The target is a helix-turn-helix protein from Nonomuraea, possibly a single domain of it.

Target sequence: MSTEFHSYSREEFLTEFVHPDDRQAVAEARERRVVKVRGEFLADMRKKVGLTQSEVAQTMGVSQQRVSAIENGSIAELATLGLYIRALGGELKVIADFGDTWQRVA

Starting binder sequence: MDAFYKRQLKRFDELYKQLKEILEKIKEDKKNASPLLKEFKILFVDFLDLEELIKKLAKIFGESEKINFIADSANSEIISKLKEVLELLK

Predicted structure:
């Protein structure tokens, strides 16, 4: 083995390179992007199953604007996400995972 | 899902390039290093999240060996460049 490289984990990077005073700003930026990626995934799944936002909204009993907000990441409420996912024919499962033990809690 | 996977791979490549560009800007303008390093730290956490995501997607699409190598190599390269830049700023 003549070549070594170190792939940094998130924890290693934050510990070594990010001052505690900056960690809040980093966490806030990260959260915004995580929810955007989620919204994009959900929109892609809706399109894959062949439904319009209006059709999903009708099934959910909400406005089309509410569906659009879910898909742009503005809404993170589990009950709402669950209804959206069910309208696409899926199921939201929430897992509490403690390593050796885990359980579906929603 | 294939479209979602391809989009995330493209974003990974774009972030990789952006991170390298920020580090080069710091070398060229050390006076402006502090705000650029702050931007770098935010984007690198995004890169790490995207790395985790593309590795998960690659497993679904049977590309784990390829994507793991690309991602780990990019991660290591960027950190090596960051360390180099930080040494220059001392």
């Amino acid at each position: 083995m003549s070549t070594e490289f170190h792939s940094y984990s998130r924890e290693e990077f934050l510990t070594e390179f990010v001052h505690p005073d900056d960690r809040q700003a980093v966490a806030e930026a990260r959260e915004r992007r995580v929810v955007k990626v989620r919204g994009e995934f959900l929109a892609d799944m809706r399109k894959k199953v062949g439904l319009t936002q209006s059709e999903v909204a009708q099934t959910m009993g909400v406005s089309q604007q509410r569906v659009s907000a879910i898909e742009n990441g503005s809404i993170a409420e589990l009950a709402t996400l669950g209804l959206y996912i069910r309208a696409l024919g899926g199921e939201l499962k929430v897992i509490a995972d403690f390593g050796d033990t885990w359980q579906r809690v929603a | 899902m294939d479209a979602f996977y391809k989009r995330q791979l493209k974003r990974f490549d774009e972030l990789y390039k952006q991170l390298k560009e920020i580090l080069e800007k710091i070398k060229e303008d050390k006076k402006n290093a502090s705000p650029l390093l702050k931007e770098f730290k935010i984007l690198f956490v995004d890169f790490l999240d995207l790395e985790e995501l593309i590795k998960k997607l690659a497993k679904i699409f049977g590309e784990s060996e390829k994507i793991n190598f690309i991602a780990d190599s990019a991660n290591s390269e960027i950190i090596s460049k960051l360390k180099e830049v930080l040494e220059l700023l001392k």

All structures here are computed rather than measured, so every effect on binding is a prediction.

## Trial 1: D49N

If the binder undergoes D49N, its complex with the target is predicted to form far less readily. D49, on the binder's second helix, makes salt bridges with target R10 and R30, whereas the asparagine variant cannot be placed reliably on the target. The two side chains are similar in size, which points to the lost charge as the cause.

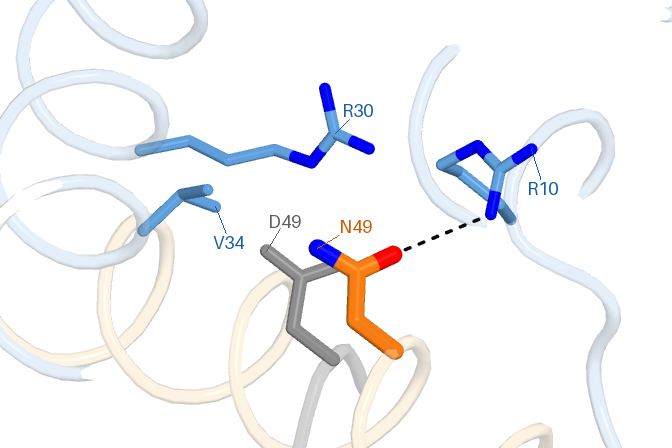
D49N, with the old side chain in gray, the new one in orange, and target R10, R30 and V34 in blue. Only one of the repeated predictions is pictured each time, with dashes for its possible hydrogen bonds; the text goes by what most predictions agree on, which may be fewer bonds.

## Trial 2: D49S

The binder with D49S is expected to bind less avidly than the running best, still the starting design. Short and neutral, serine only grazes target R10 and R30, and the missing salt bridges probably account for the loss. The contacts do not explain why it costs less than asparagine.

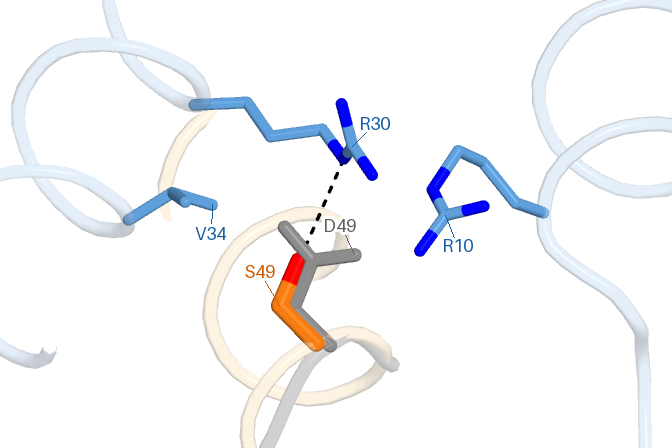
D49S beside target R10, R30 and V34.

## Trial 3: D46F

For D46F, the predicted consequence for complex formation is a gain, and the change is carried forward. On the second helix, aspartate pairs with target R33; phenylalanine gives up that salt bridge but lies against A29, R30 and R33. Covering the alanine and the hydrocarbon stems of the arginines appears to outweigh the charge pair.

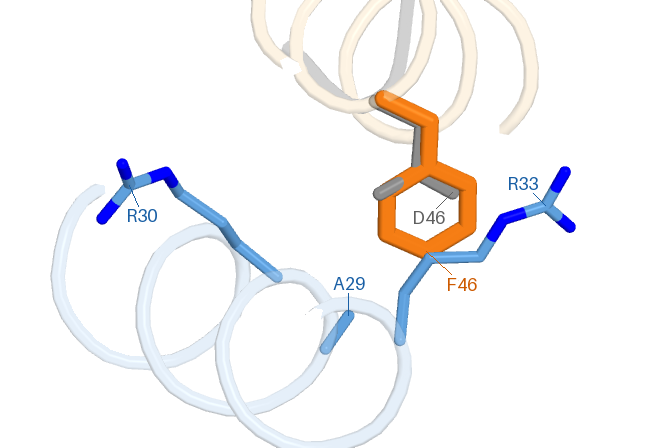
D46F with target A29, R30 and R33.

## Trial 4: I42V

With I42V, the modelled complex forms about as readily, and the change is not kept. Isoleucine on the second helix touches target A29, while valine meets both V26 and A29. Elsewhere, binder F46 exchanges target A29 and R30 for V37, and binder Q8 gains a hydrogen bond to target E40, so gains and losses may cancel.

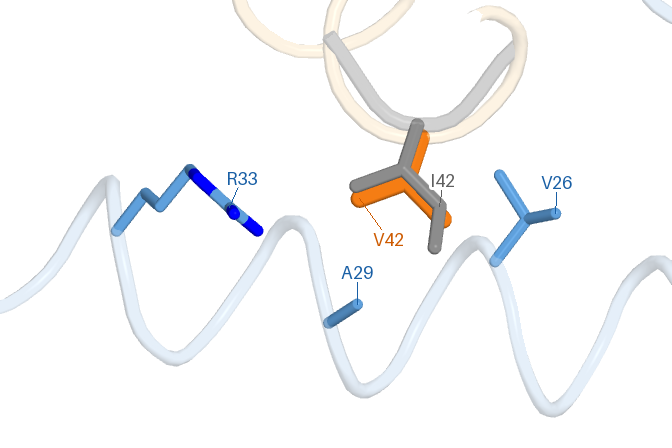
I42V near target V26, A29 and R33.

## Trial 5: R11E

The binder with R11E is predicted to bind about as avidly as the running best, which keeps R11. This first-helix position trades a salt bridge to target E40 for one to R33. Having partners of both signs within reach may be why it tolerates charge reversal.

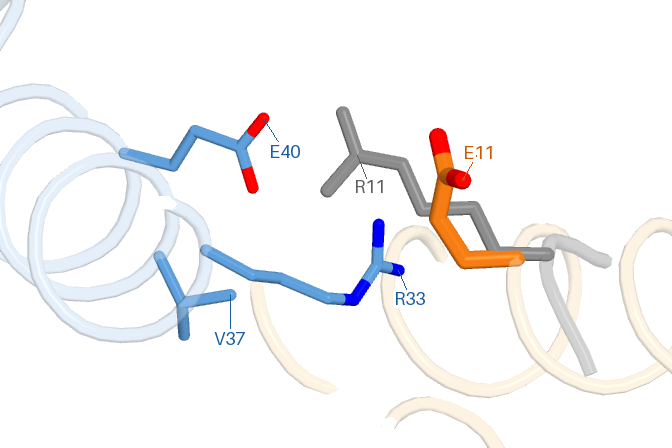
R11E with target R33, V37 and E40.

## Trial 6: V45K

V45K brings a large predicted loss in complex formation. Valine on the second helix nestles among target F13, V26 and R30, but with lysine no dependable bound arrangement emerges. A long, positive side chain is probably ill suited to a largely nonpolar site bordered by arginine.

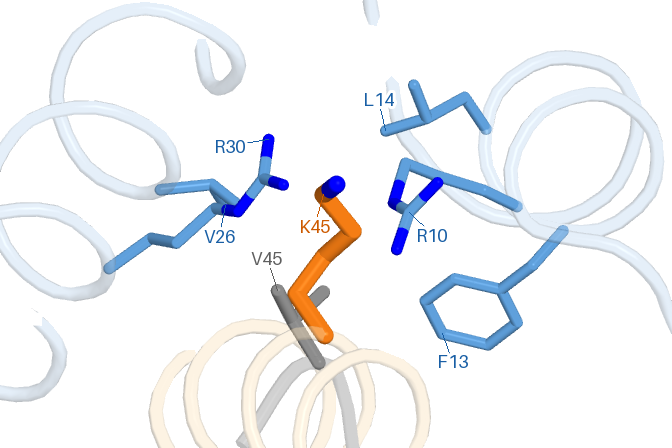
V45K among target R10, F13, L14, V26 and R30.

## Trial 7: F46M

If the binder undergoes F46M, the complex is expected to form far less readily. Methionine retains contact with target R33 but not A29 or R30, and binder R11 comes close to the like-charged target K36. Hydrophobicity alone seems insufficient here; the broad, rigid ring may cover the target helix better than a flexible chain.

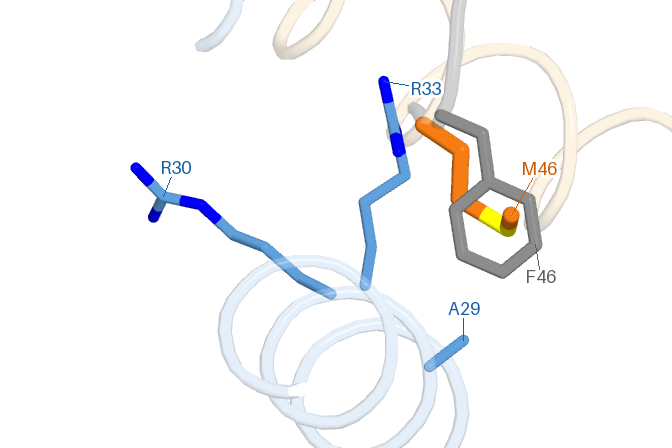
F46M beside target A29, R30 and R33.

## Trial 8: D49E

The binder with D49E is predicted to bind far less avidly than the running best. Glutamate preserves the salt bridge to target R30 and reaches V34, but loses R10. Together with the asparagine and serine variants, this suggests that engaging both arginines takes aspartate's length as well as its charge.

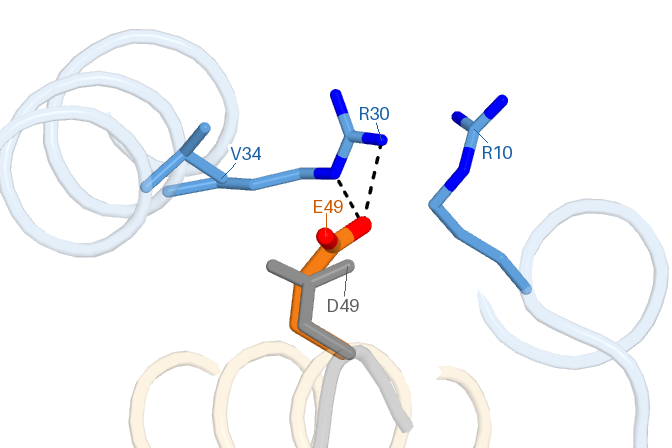
D49E with target R10, R30 and V34.

## Trial 9: L82V

L82V makes no appreciable difference to predicted complex formation and is not kept. Either side chain rests against target F17 from the binder's third helix, so the smaller one apparently suffices.

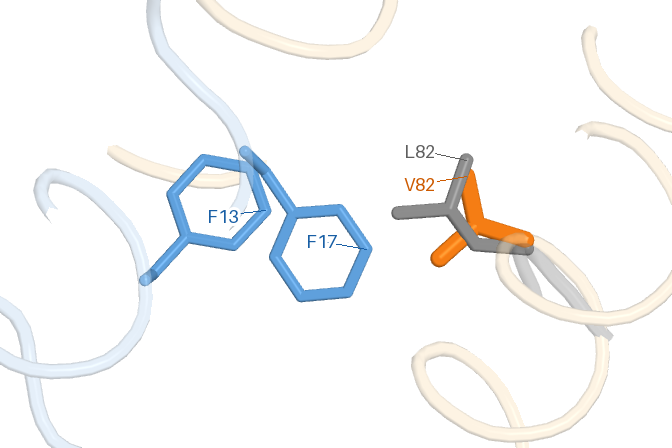
L82V near target F13 and F17.

## Trial 10: S73W

After S73W, the complex is computed to form about as readily, and serine stays. Both residues contact target F5 from the third helix. The much larger tryptophan finds no additional partner, which may explain the lack of benefit.

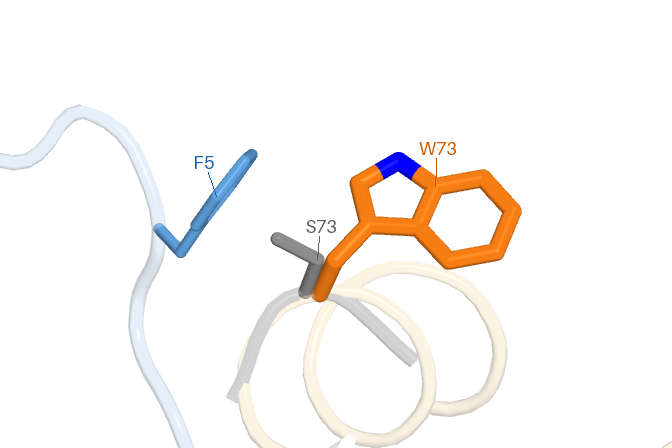
S73W beside target F5.

## Trial 11: I78L

The binder with I78L is expected to bind about as avidly as the running best, which is unchanged. Neither isomer maintains contact with the target from this third-helix position, consistent with a neutral result.

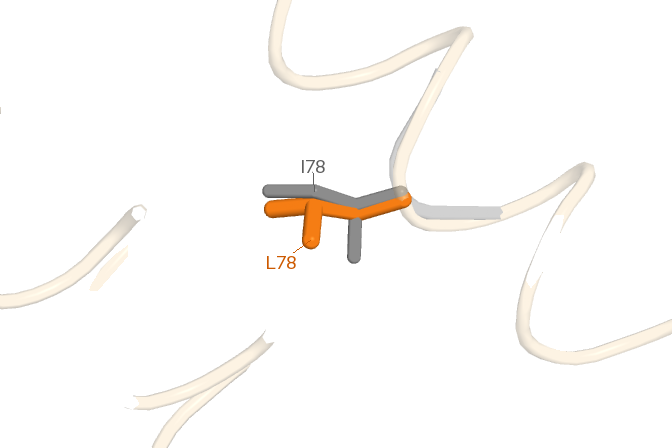
I78L, with no target residue near enough to be drawn.

## Trial 12: I79R

For I79R, the computed effect on complex formation is a loss. Isoleucine on the third helix sits against the aromatic rings of target Y8, F13 and F17. Arginine keeps Y8, touches H6, hydrogen-bonds to the S7 backbone and forms a salt bridge with E12. These additions apparently fail to repay the loss of contact with both phenylalanines.

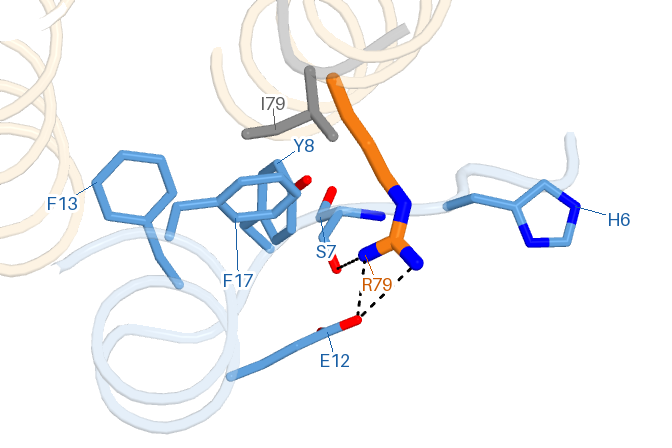
I79R among target H6, S7, Y8, E12, F13 and F17.

## Trial 13: K41S

If the binder undergoes K41S, the complex is predicted to form more readily, and the change joins D46F in the running best. Lysine and serine both contact target F13 and V18 from the second helix, so the local contacts do not explain the gain. It may be indirect: binder K38 now meets target D22, and binder E51 hydrogen-bonds to target S7.

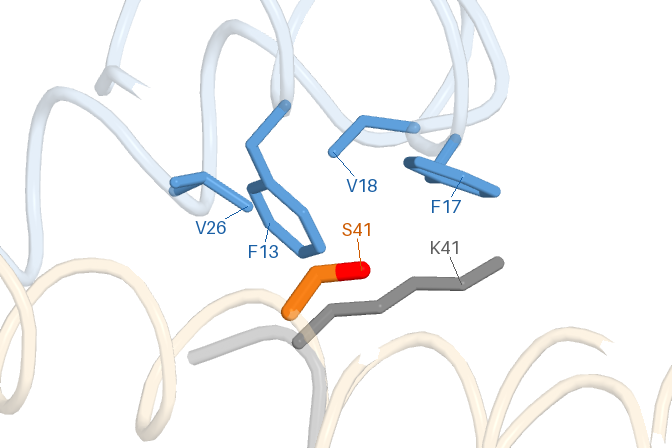
K41S with target F13, F17, V18 and V26.

## Trial 14: I79D

The binder with I79D is modelled as binding less avidly than the running best. Aspartate touches and hydrogen-bonds to target Y8 but abandons F13 and F17. Since side chains of either charge lose those contacts and fare worse, the aromatic cluster probably prefers a nonpolar partner.

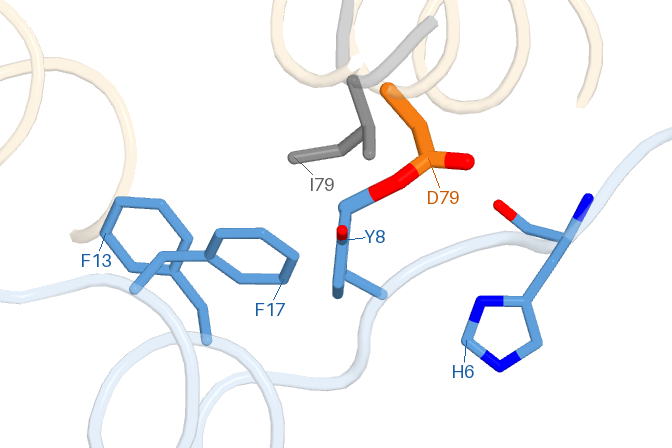
I79D near target H6, Y8, F13 and F17.

## Trial 15: S76K

S76K leaves predicted complex formation about the same and is not carried forward. Serine on the third helix touches target F5, and lysine extends to H6 and S7 as well. However, binder E51 loses its hydrogen bond to target S7, and binder F69 and D72 lose packing against target F5 and S7 respectively, perhaps offsetting the added reach.

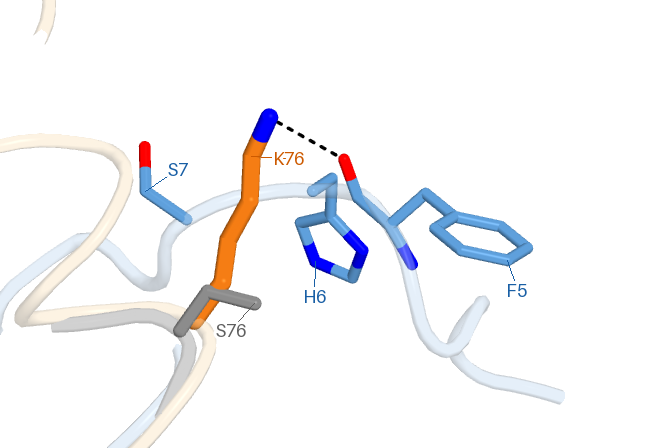
S76K beside target F5, H6 and S7.

## Trial 16: L50T

With L50T, the complex is expected to form more readily, and the change is kept. Leucine on the second helix only brushes target R33, whereas threonine hydrogen-bonds to it. That bond plausibly supplies the gain, even though binder R11 now lies near the same positive residue and binder F46 loses contact with target R30.

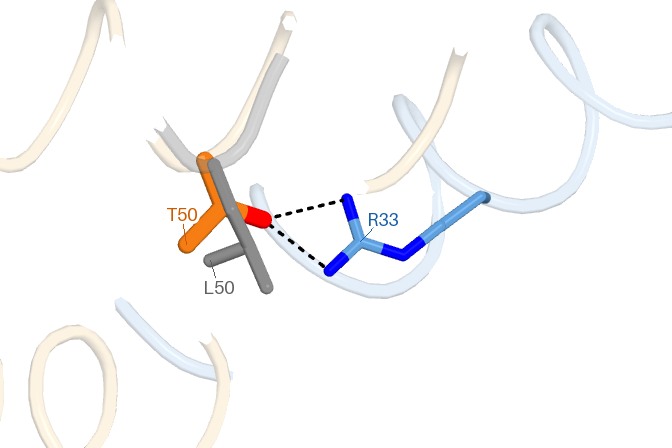
L50T with target R33.

## What the predictions favor

The best design overall carries K41S+D46F+L50T and is predicted to bind far better than the starting design.

Final binder sequence: MDAFYKRQLKRFDELYKQLKEILEKIKEDKKNASPLLKEFSILFVFFLDTEELIKKLAKIFGESEKINFIADSANSEIISKLKEVLELLK

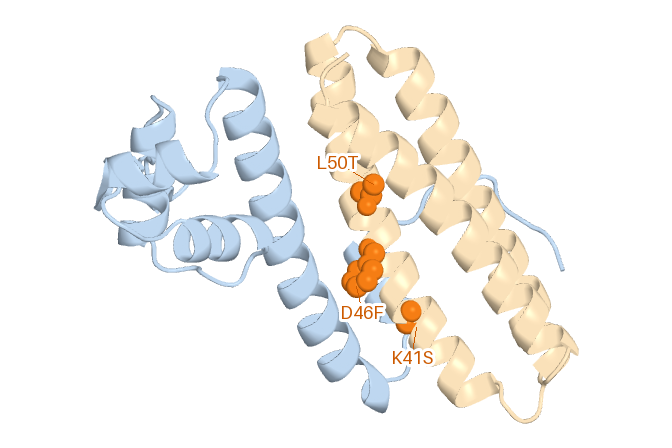
The final complex, with the target in pale blue, the binder in pale orange and the side chains that differ from the start as orange spheres.

The predictions favor a binder that covers the target's nonpolar surface while meeting its arginines precisely. Binder V45 and I79 supply compact hydrophobic side chains, the first against target F13 and V26, the second against Y8, F13 and F17. Binder D49 bridges target R10 and R30. Around target R33, the preferred pair is an aromatic ring at binder position 46 and a hydrogen-bonding threonine at 50. Serine is favored over lysine at binder position 41, for less certain reasons.

Binder positions 11, 42, 73, 76, 78 and 82 tolerate the single substitution tried at each, without evident benefit. The predictions argue against lysine at 45, either charge at 79, methionine in place of the ring at 46, and neutralizing or lengthening the aspartate at 49.